User: The target is a UspA domain-containing protein: MLKLLVPVGQSQRSLQAVRHAAFLYHERCASEVVLVNVQPPLESTRLEAFHSLAKLRQIEHDFSEGELAQAIGILKDADVKYSVAMKVGPIADAIAACATENGCDEIVVVAPRRDPVHALTHCFHRSILDRLVRIASVPVTAVR
The starting minibinder is: SMAEVRRKVRELLADAVAVIAPNKYDSKKQAEELVEKARRVLEENAGRSVSEIFRAIEDLVQKELGPDDAEMGLGLLKQVRFVVDEALAQ

Predicted complex (target, then binder):
Amino acid sequence: MLKLLVPVGQSQRSLQAVRHAAFLYHERCASEVVLVNVQPPLESTRLEAFHSLAKLRQIEHDFSEGELAQAIGILKDADVKYSVAMKVGPIADAIAACATENGCDEIVVVAPRRDPVHALTHCFHRSILDRLVRIASVPVTAVR
Amino acid sequence: SMAEVRRKVRELLADAVAVIAPNKYDSKKQAEELVEKARRVLEENAGRSVSEIFRAIEDLVQKELGPDDAEMGLGLLKQVRFVVDEALAQ
Repeated sequence: MLKLLVPVGQSQRSLQAVRHAAFLYHERCASEVVLVNVQPPLESTRLEAFHSLAKLRQIEHDFSEGELAQAIGILKDADVKYSVAMKVGPIADAIAACATENGCDEIVVVAPRRDPVHALTHCFHRSILDRLVRIASVPVTAVR
Repeated sequence: SMAEVRRKVRELLADAVAVIAPNKYDSKKQAEELVEKARRVLEENAGRSVSEIFRAIEDLVQKELGPDDAEMGLGLLKQVRFVVDEALAQ
């Protein structure tokens, strides 16, 4: 059975990936779900002029908890075995590293929505998902 | 002074875009182009309120990254705004 990594962000759309992981768990395809939330590093900005480093880290943690809350609720309500990882850094790199560190077999993400404006501006832009697929050492499953 | 506060906010927002851009772009040149666009937007809005300055950068991030990839960047901007607002309330 698989250990699944599910990134959770600010958007409600990421909960679709969480629900899919819960489905795979109940179908006996997965044995555990790891939720990961990645916060950008506040300390890489000049915010230390406004707050102590300890306060900035607390703010990062509080935002991470807030973004994870609904995903945790879904997994608890579905009686899924899960764990939580809170990371700071570049999103795709942190997700890929988290999968390796936790021995995950697969990453389950929400697929990008179709955006006519960006389709018209094509062709040299890369998504965070595209980077994740390139650097991850495990399969990446995109759900809608 | 509010002028000094607005200047510090613009510096923070340039930093924030510099954190955001590498998440979207593998190319250092493309990431630097977004940061430079942000600097120009900040200069154009230098006389505006803190809220207007934040809005201008939020709009830039939304436009340049698109709805899926802008999400983390908009999240960072929300956190930066929270920190600034909390500091100004003291």
Where do they meet?

Model: Binder helix 1 lies along target Pro41 to Phe50, and the following loop reaches target His125, Arg131 and Arg134. Binder helix 4 runs from target Arg113 past Pro40 to Phe63 and His51. All structures and binding outcomes here are computed, not measured.

User: Does the binder mutation Glu86Trp gain or lose affinity relative to the start?

Model: Neither, by prediction, so the start remains the incumbent, the best design so far. In helix 4, Glu86 hydrogen-bonds to target His51 and forms a salt bridge with Lys55. Tryptophan trades both for packing against His51, which may compensate.

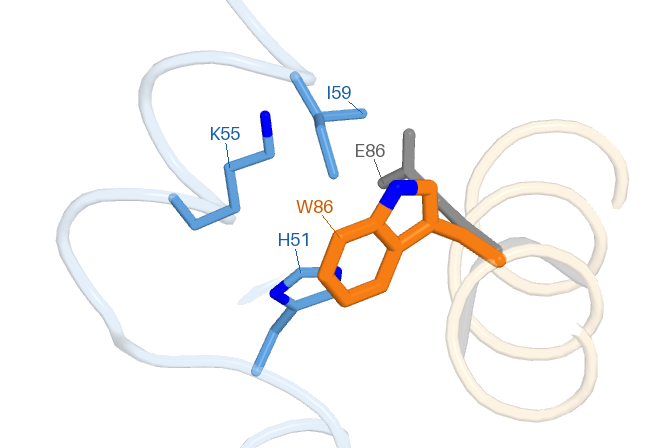
Glu86Trp near target His51, Lys55 and Ile59, with the old side chain gray, the new one orange and target residues blue. Here and below, any dashes link polar atoms that lie close in one sampled model; the text counts only contacts that most of the models share.

User: I'm deciding whether to order Met72Glu. Does it bind better or worse?

Model: Worse; predicted binding drops. Met72 in helix 4 rests against target Pro40 and Ile91. The variant has no reliable pose, but a charge probably suits this nonpolar patch poorly.

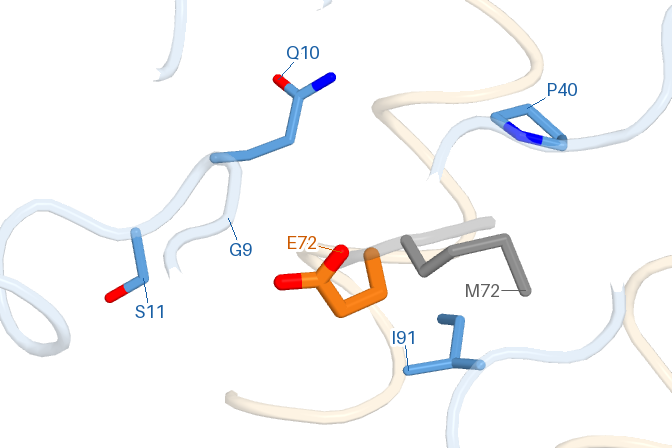
Met72Glu near target Pro40 and Ile91.

User: Is it correct that Pro67Tyr outperforms the incumbent?

Model: No, it is predicted to underperform. Pro67 fits against target Arg113 and Asp115. Tyrosine cannot be placed confidently; the compact, rigid proline may better suit the beginning of helix 4.

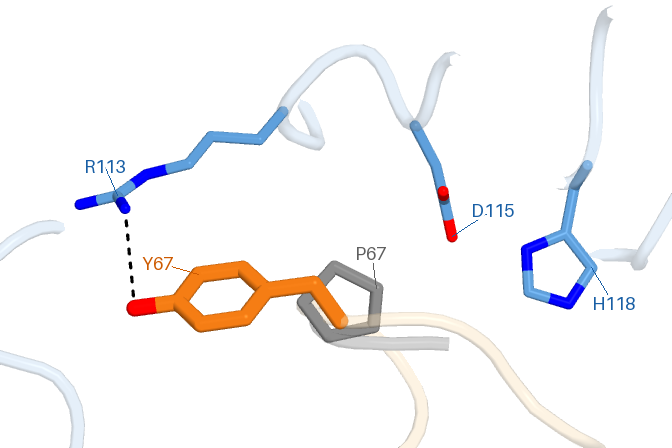
Pro67Tyr near target Arg113, Asp115 and His118.

User: Is binding preserved with Asp26Lys?

Model: No, it is predicted to fall. Asp26, in the binder's loop, forms salt bridges with target Arg131 and Arg134. Lysine's placement is uncertain, but losing those bridges may matter in this design.

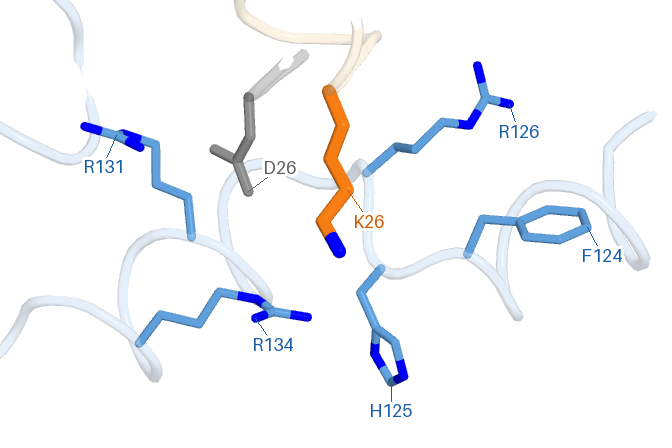
Asp26Lys near target Arg126, Arg131 and Arg134.

User: Would Val84Tyr outcompete the incumbent?

Model: No, it is expected to lose. Val84 in helix 4 has no consistent target contact and tyrosine has no dependable pose, so contacts leave this unexplained.

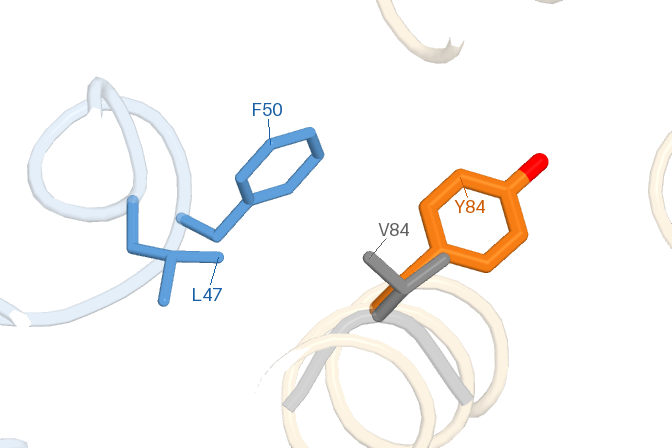
Val84Tyr near target Leu47 and Phe50.

User: Does Lys24Val gain or lose affinity?

Model: It gains predicted affinity and becomes the incumbent. Lys24, ending helix 1, leans on target Arg126, whereas valine makes a backbone-to-backbone hydrogen bond with it. Removing a positive charge beside arginine plausibly helps. Elsewhere, binder Pro67 gains a backbone hydrogen bond to target Arg113, though some other helix 4 contacts go.

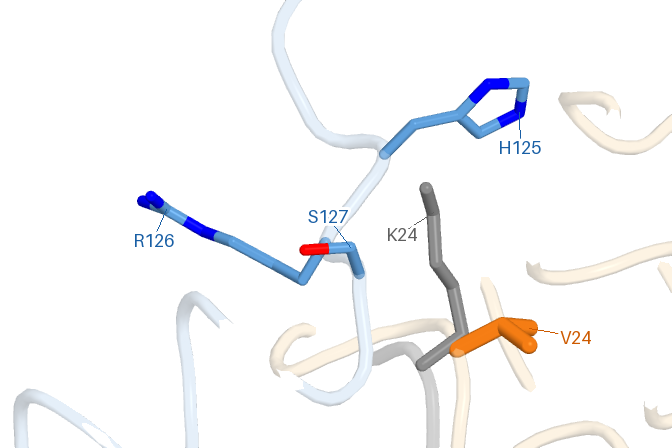
Lys24Val near target His125, Arg126 and Ser127.

User: Does Glu71Asp bind better or worse than this incumbent?

Model: About the same, as modelled. In helix 4, the shorter aspartate gives up packing against target Ser11 but keeps the salt bridge to Arg113, which may be the more useful contact.

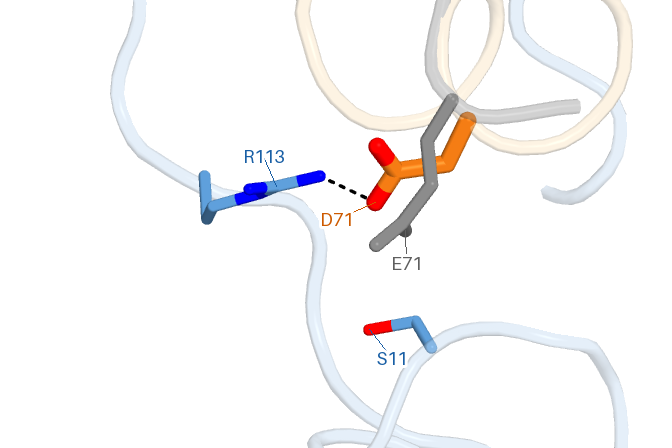
Glu71Asp near target Ser11 and Arg113.

User: Is it fair to say Glu11Asn outperforms the incumbent?

Model: No, predicted performance is on par. This helix 1 position loses its salt bridge to target Arg46 while retaining the packing and backbone hydrogen bond, so its charge seems dispensable.

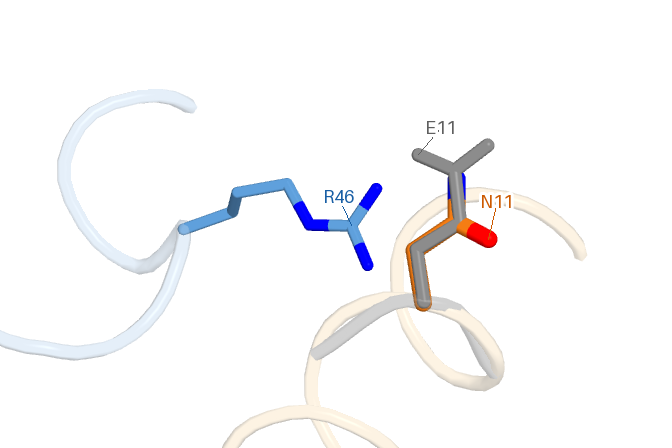
Glu11Asn near target Arg46.

User: Does Leu76Phe preserve binding?

Model: Predicted binding is preserved and greatly improved, and the mutation joins Lys24Val in the incumbent. Leu76 in helix 4 touches only target Pro40, while phenylalanine reaches Pro40, Pro41, Leu42 and Thr45. Its broad, flat ring probably covers this largely nonpolar surface more fully, and aromatic rings generally pack well against prolines.

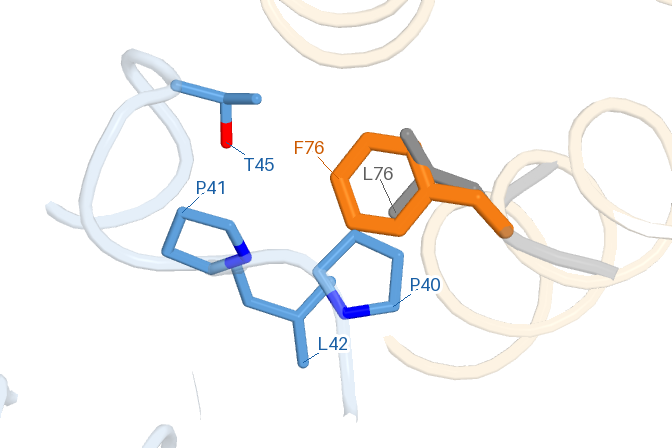
Leu76Phe near target Pro40, Pro41, Leu42 and Thr45.

User: Would Leu12Ala outcompete that variant?

Model: Yes, it is predicted to, and it is carried forward. Leu12 in helix 1 contacts target Thr45, Arg46 and Leu47; alanine keeps only Leu47, and binder Glu11 loses its bonds to target Arg46. However, binder Lys8 now meets target Ala49, binder Gln79 meets target Leu42, and binder Glu71 hydrogen-bonds to target Ser11. A smaller side chain may let the helices settle more favorably.

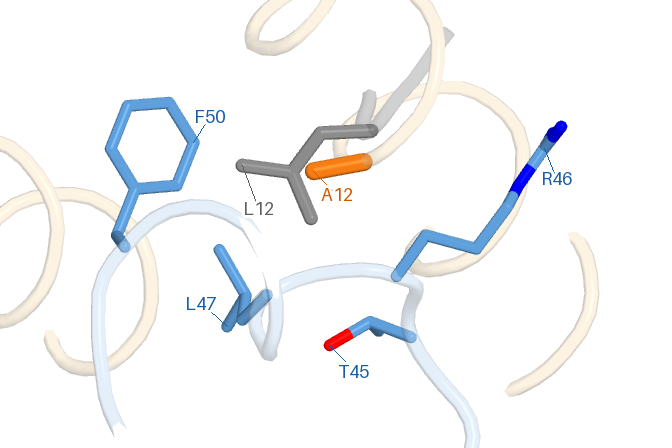
Leu12Ala near target Thr45, Arg46, Leu47 and Phe50.

User: On this incumbent, does Asp26Lys gain or lose affinity?

Model: Neither, by prediction. The salt bridges to target Arg131 and Arg134 go, and lysine only grazes Phe124, His125 and Arg126. The same mutation fares worse on the starting design, so the improved interface may depend less on this loop.

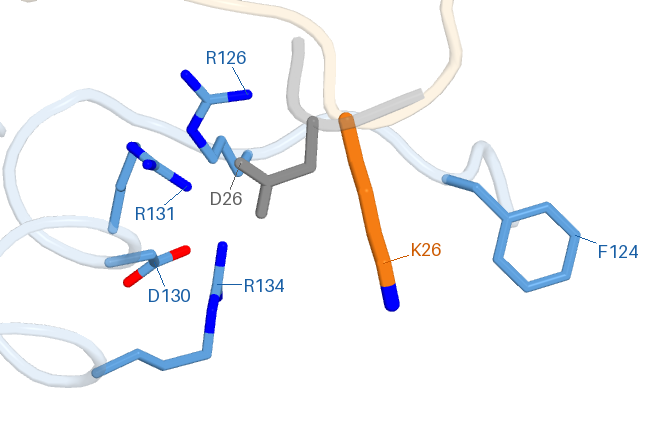
Asp26Lys near target Phe124, Arg126, Arg131 and Arg134.

User: If I order Val24Leu, should I expect better or worse binding?

Model: Expect about the same. In the incumbent, Val24 now only brushes target His125, Arg126 and Ser127. Leucine restores the backbone hydrogen bond to Arg126, but binder Asp26 loses its bridge to target Arg131, perhaps cancelling the benefit.

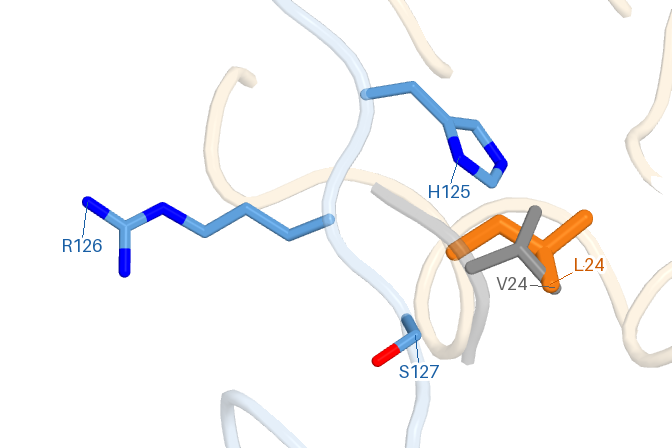
Val24Leu near target His125, Arg126 and Ser127.

User: Is it correct that Asp69Met outperforms the incumbent?

Model: No, they are computed to be level. Asp69 in helix 4 hardly reaches target Ser127 and Ile128. Methionine packs against Ile128, but binder Met72 loses that same contact, suggesting an even exchange.

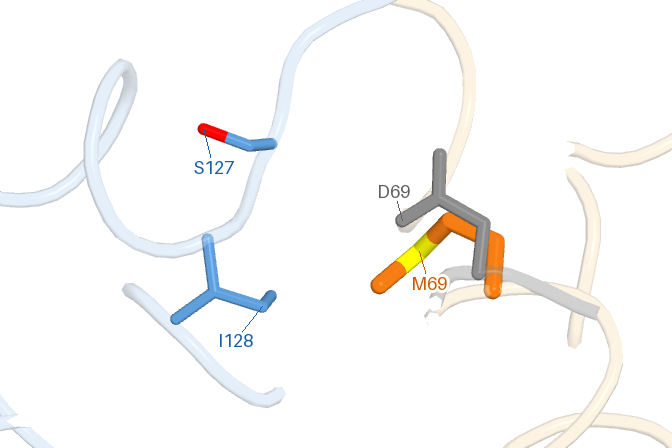
Asp69Met near target Ser127 and Ile128.

User: Is binding preserved with Phe82Arg?

Model: Yes, essentially, in the prediction. Both side chains extend from helix 4 onto target Ile59 and Phe63. Arginine's hydrocarbon stem can apparently stand in for the ring.

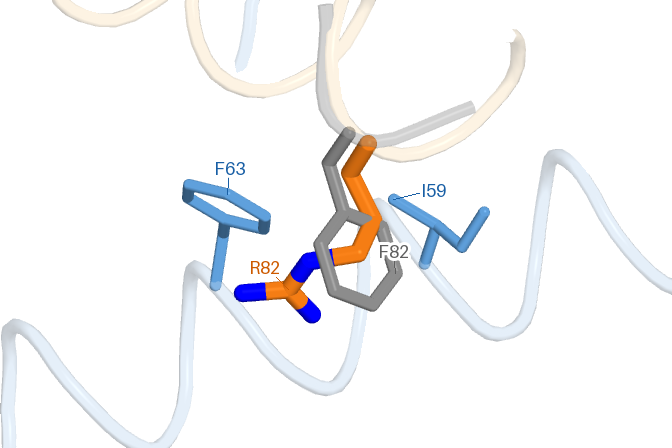
Phe82Arg near target Ile59 and Phe63.

User: Would Asn23Val outcompete the incumbent?

Model: No, it is expected to lose. Asn23 in helix 1 lies against target Ile91 and hydrogen-bonds to its backbone. Valine touches both Ile91 and Ile128, but its side chain cannot make that bond, which seems worth more than the added packing.

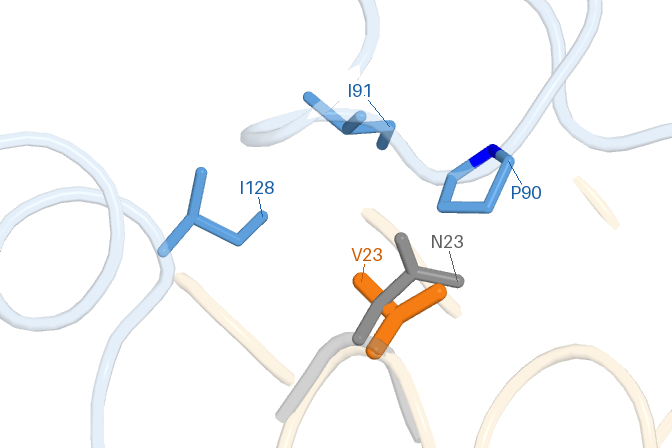
Asn23Val near target Pro90, Ile91 and Ile128.

User: Does Asp69Glu gain or lose affinity?

Model: No change is predicted. Where aspartate makes little contact, the longer glutamate meets target Ser127 and hydrogen-bonds to the Ile128 backbone. Binder Gln79 loses contact with target Leu42, which may offset this.

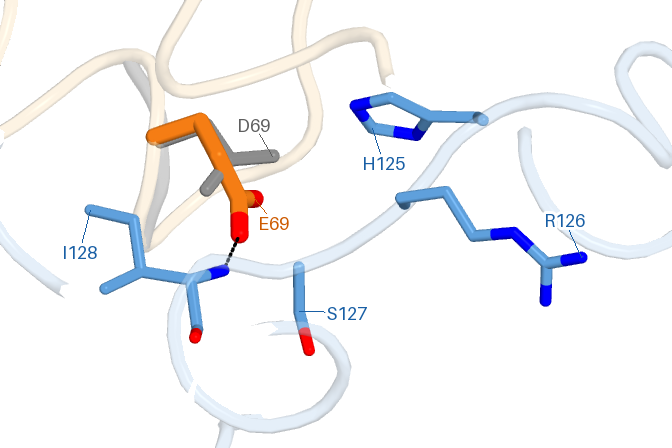
Asp69Glu near target Ser127 and Ile128.

User: I'm considering Glu86Met. Does it bind better or worse?

Model: Neither; modelled binding is similar. In the incumbent, Glu86 simply rests against target His51. Methionine keeps that contact and adds target Lys55, without evident benefit.

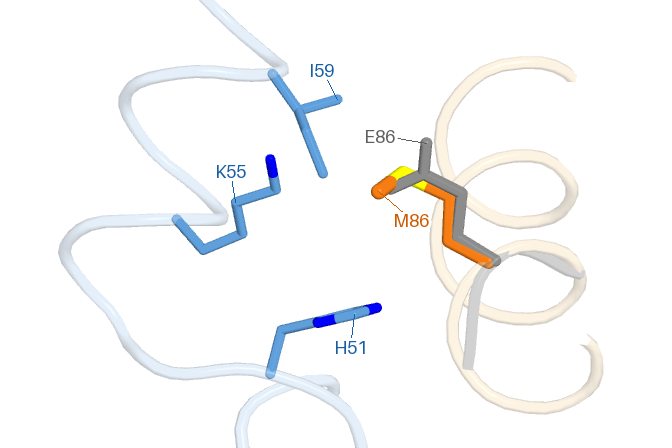
Glu86Met near target His51, Lys55 and Ile59.

User: Is it accurate to say Ala16Asn outperforms the incumbent?

Model: No, it underperforms in the prediction. Either residue at this helix 1 position only skims target Thr45, but with asparagine, binder Phe76 loses its own Thr45 contact. The larger, polar side chain may disturb the ring's packing.

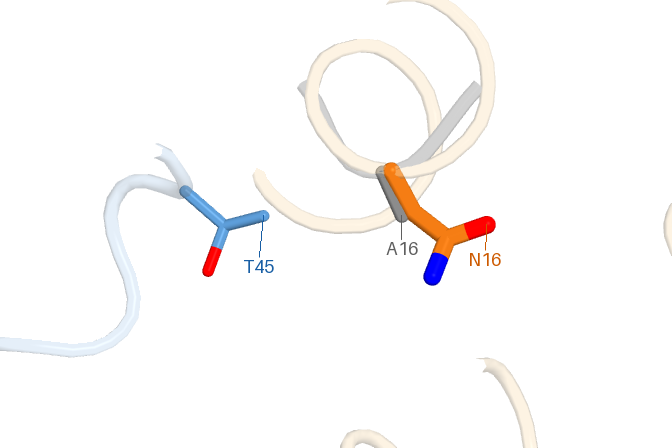
Ala16Asn near target Thr45.

User: Does Glu86Arg preserve binding?

Model: Yes, predicted binding is essentially preserved. Glutamate's packing against target His51 dwindles to a glancing touch with arginine, suggesting that this contact contributes little.

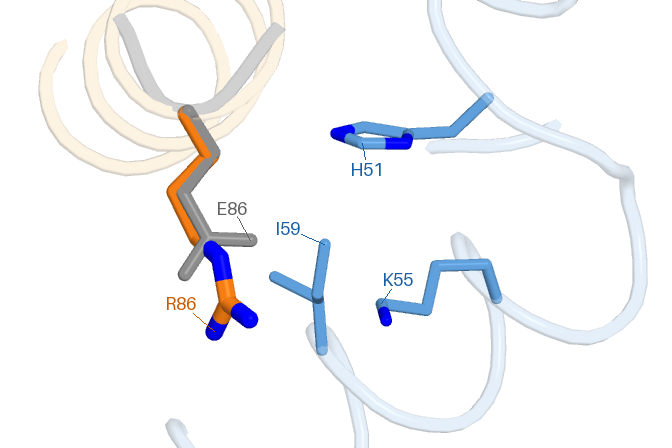
Glu86Arg near target His51, Lys55 and Ile59.

User: Which design is best overall?

Model: The variant carrying Leu12Ala, Lys24Val and Leu76Phe. Its interface is confidently modelled, and it is predicted to bind far better than the start.
Its sequence is: SMAEVRRKVREALADAVAVIAPNVYDSKKQAEELVEKARRVLEENAGRSVSEIFRAIEDLVQKELGPDDAEMGLGFLKQVRFVVDEALAQ

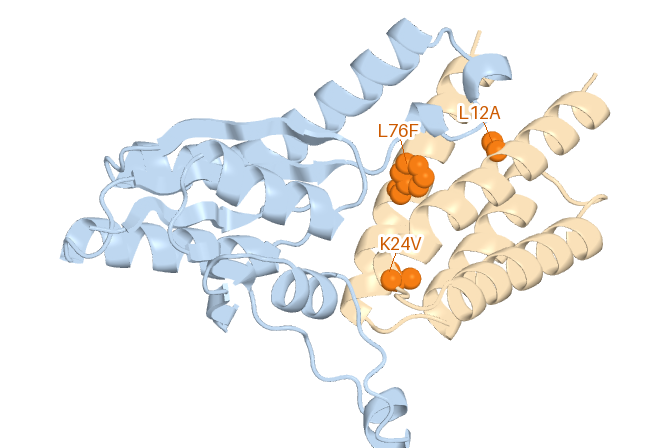
The final complex, with the target pale blue, the binder pale orange and the side chains that differ from the start as orange spheres.

User: What does this target want from a binder?

Model: Above all, the predictions favor phenylalanine at binder position 76, covering target Pro40, Pro41, Leu42 and Thr45. In binder helix 1, they favor small residues at 12 and 16, valine or leucine over lysine at 24, and Asn23 for its hydrogen bond to the target Ile91 backbone. They also favor keeping nonpolar Met72 against target Ile91 and Pro67 against target Arg113.

Acidic binder residues face the target's arginines, but their value varies. Glu11's charge appears optional, Asp26 matters in the starting design but not in the best one, and the salt bridges of Asp15 and Asp68 are untested. Binder positions 69, 82 and 86 tolerate quite different side chains, and 71 accepts either acid.

The predictions argue against glutamate at binder position 72, bulky tyrosine at 67 or 84, asparagine at 16, and trading the hydrogen bond at 23 for nonpolar contact.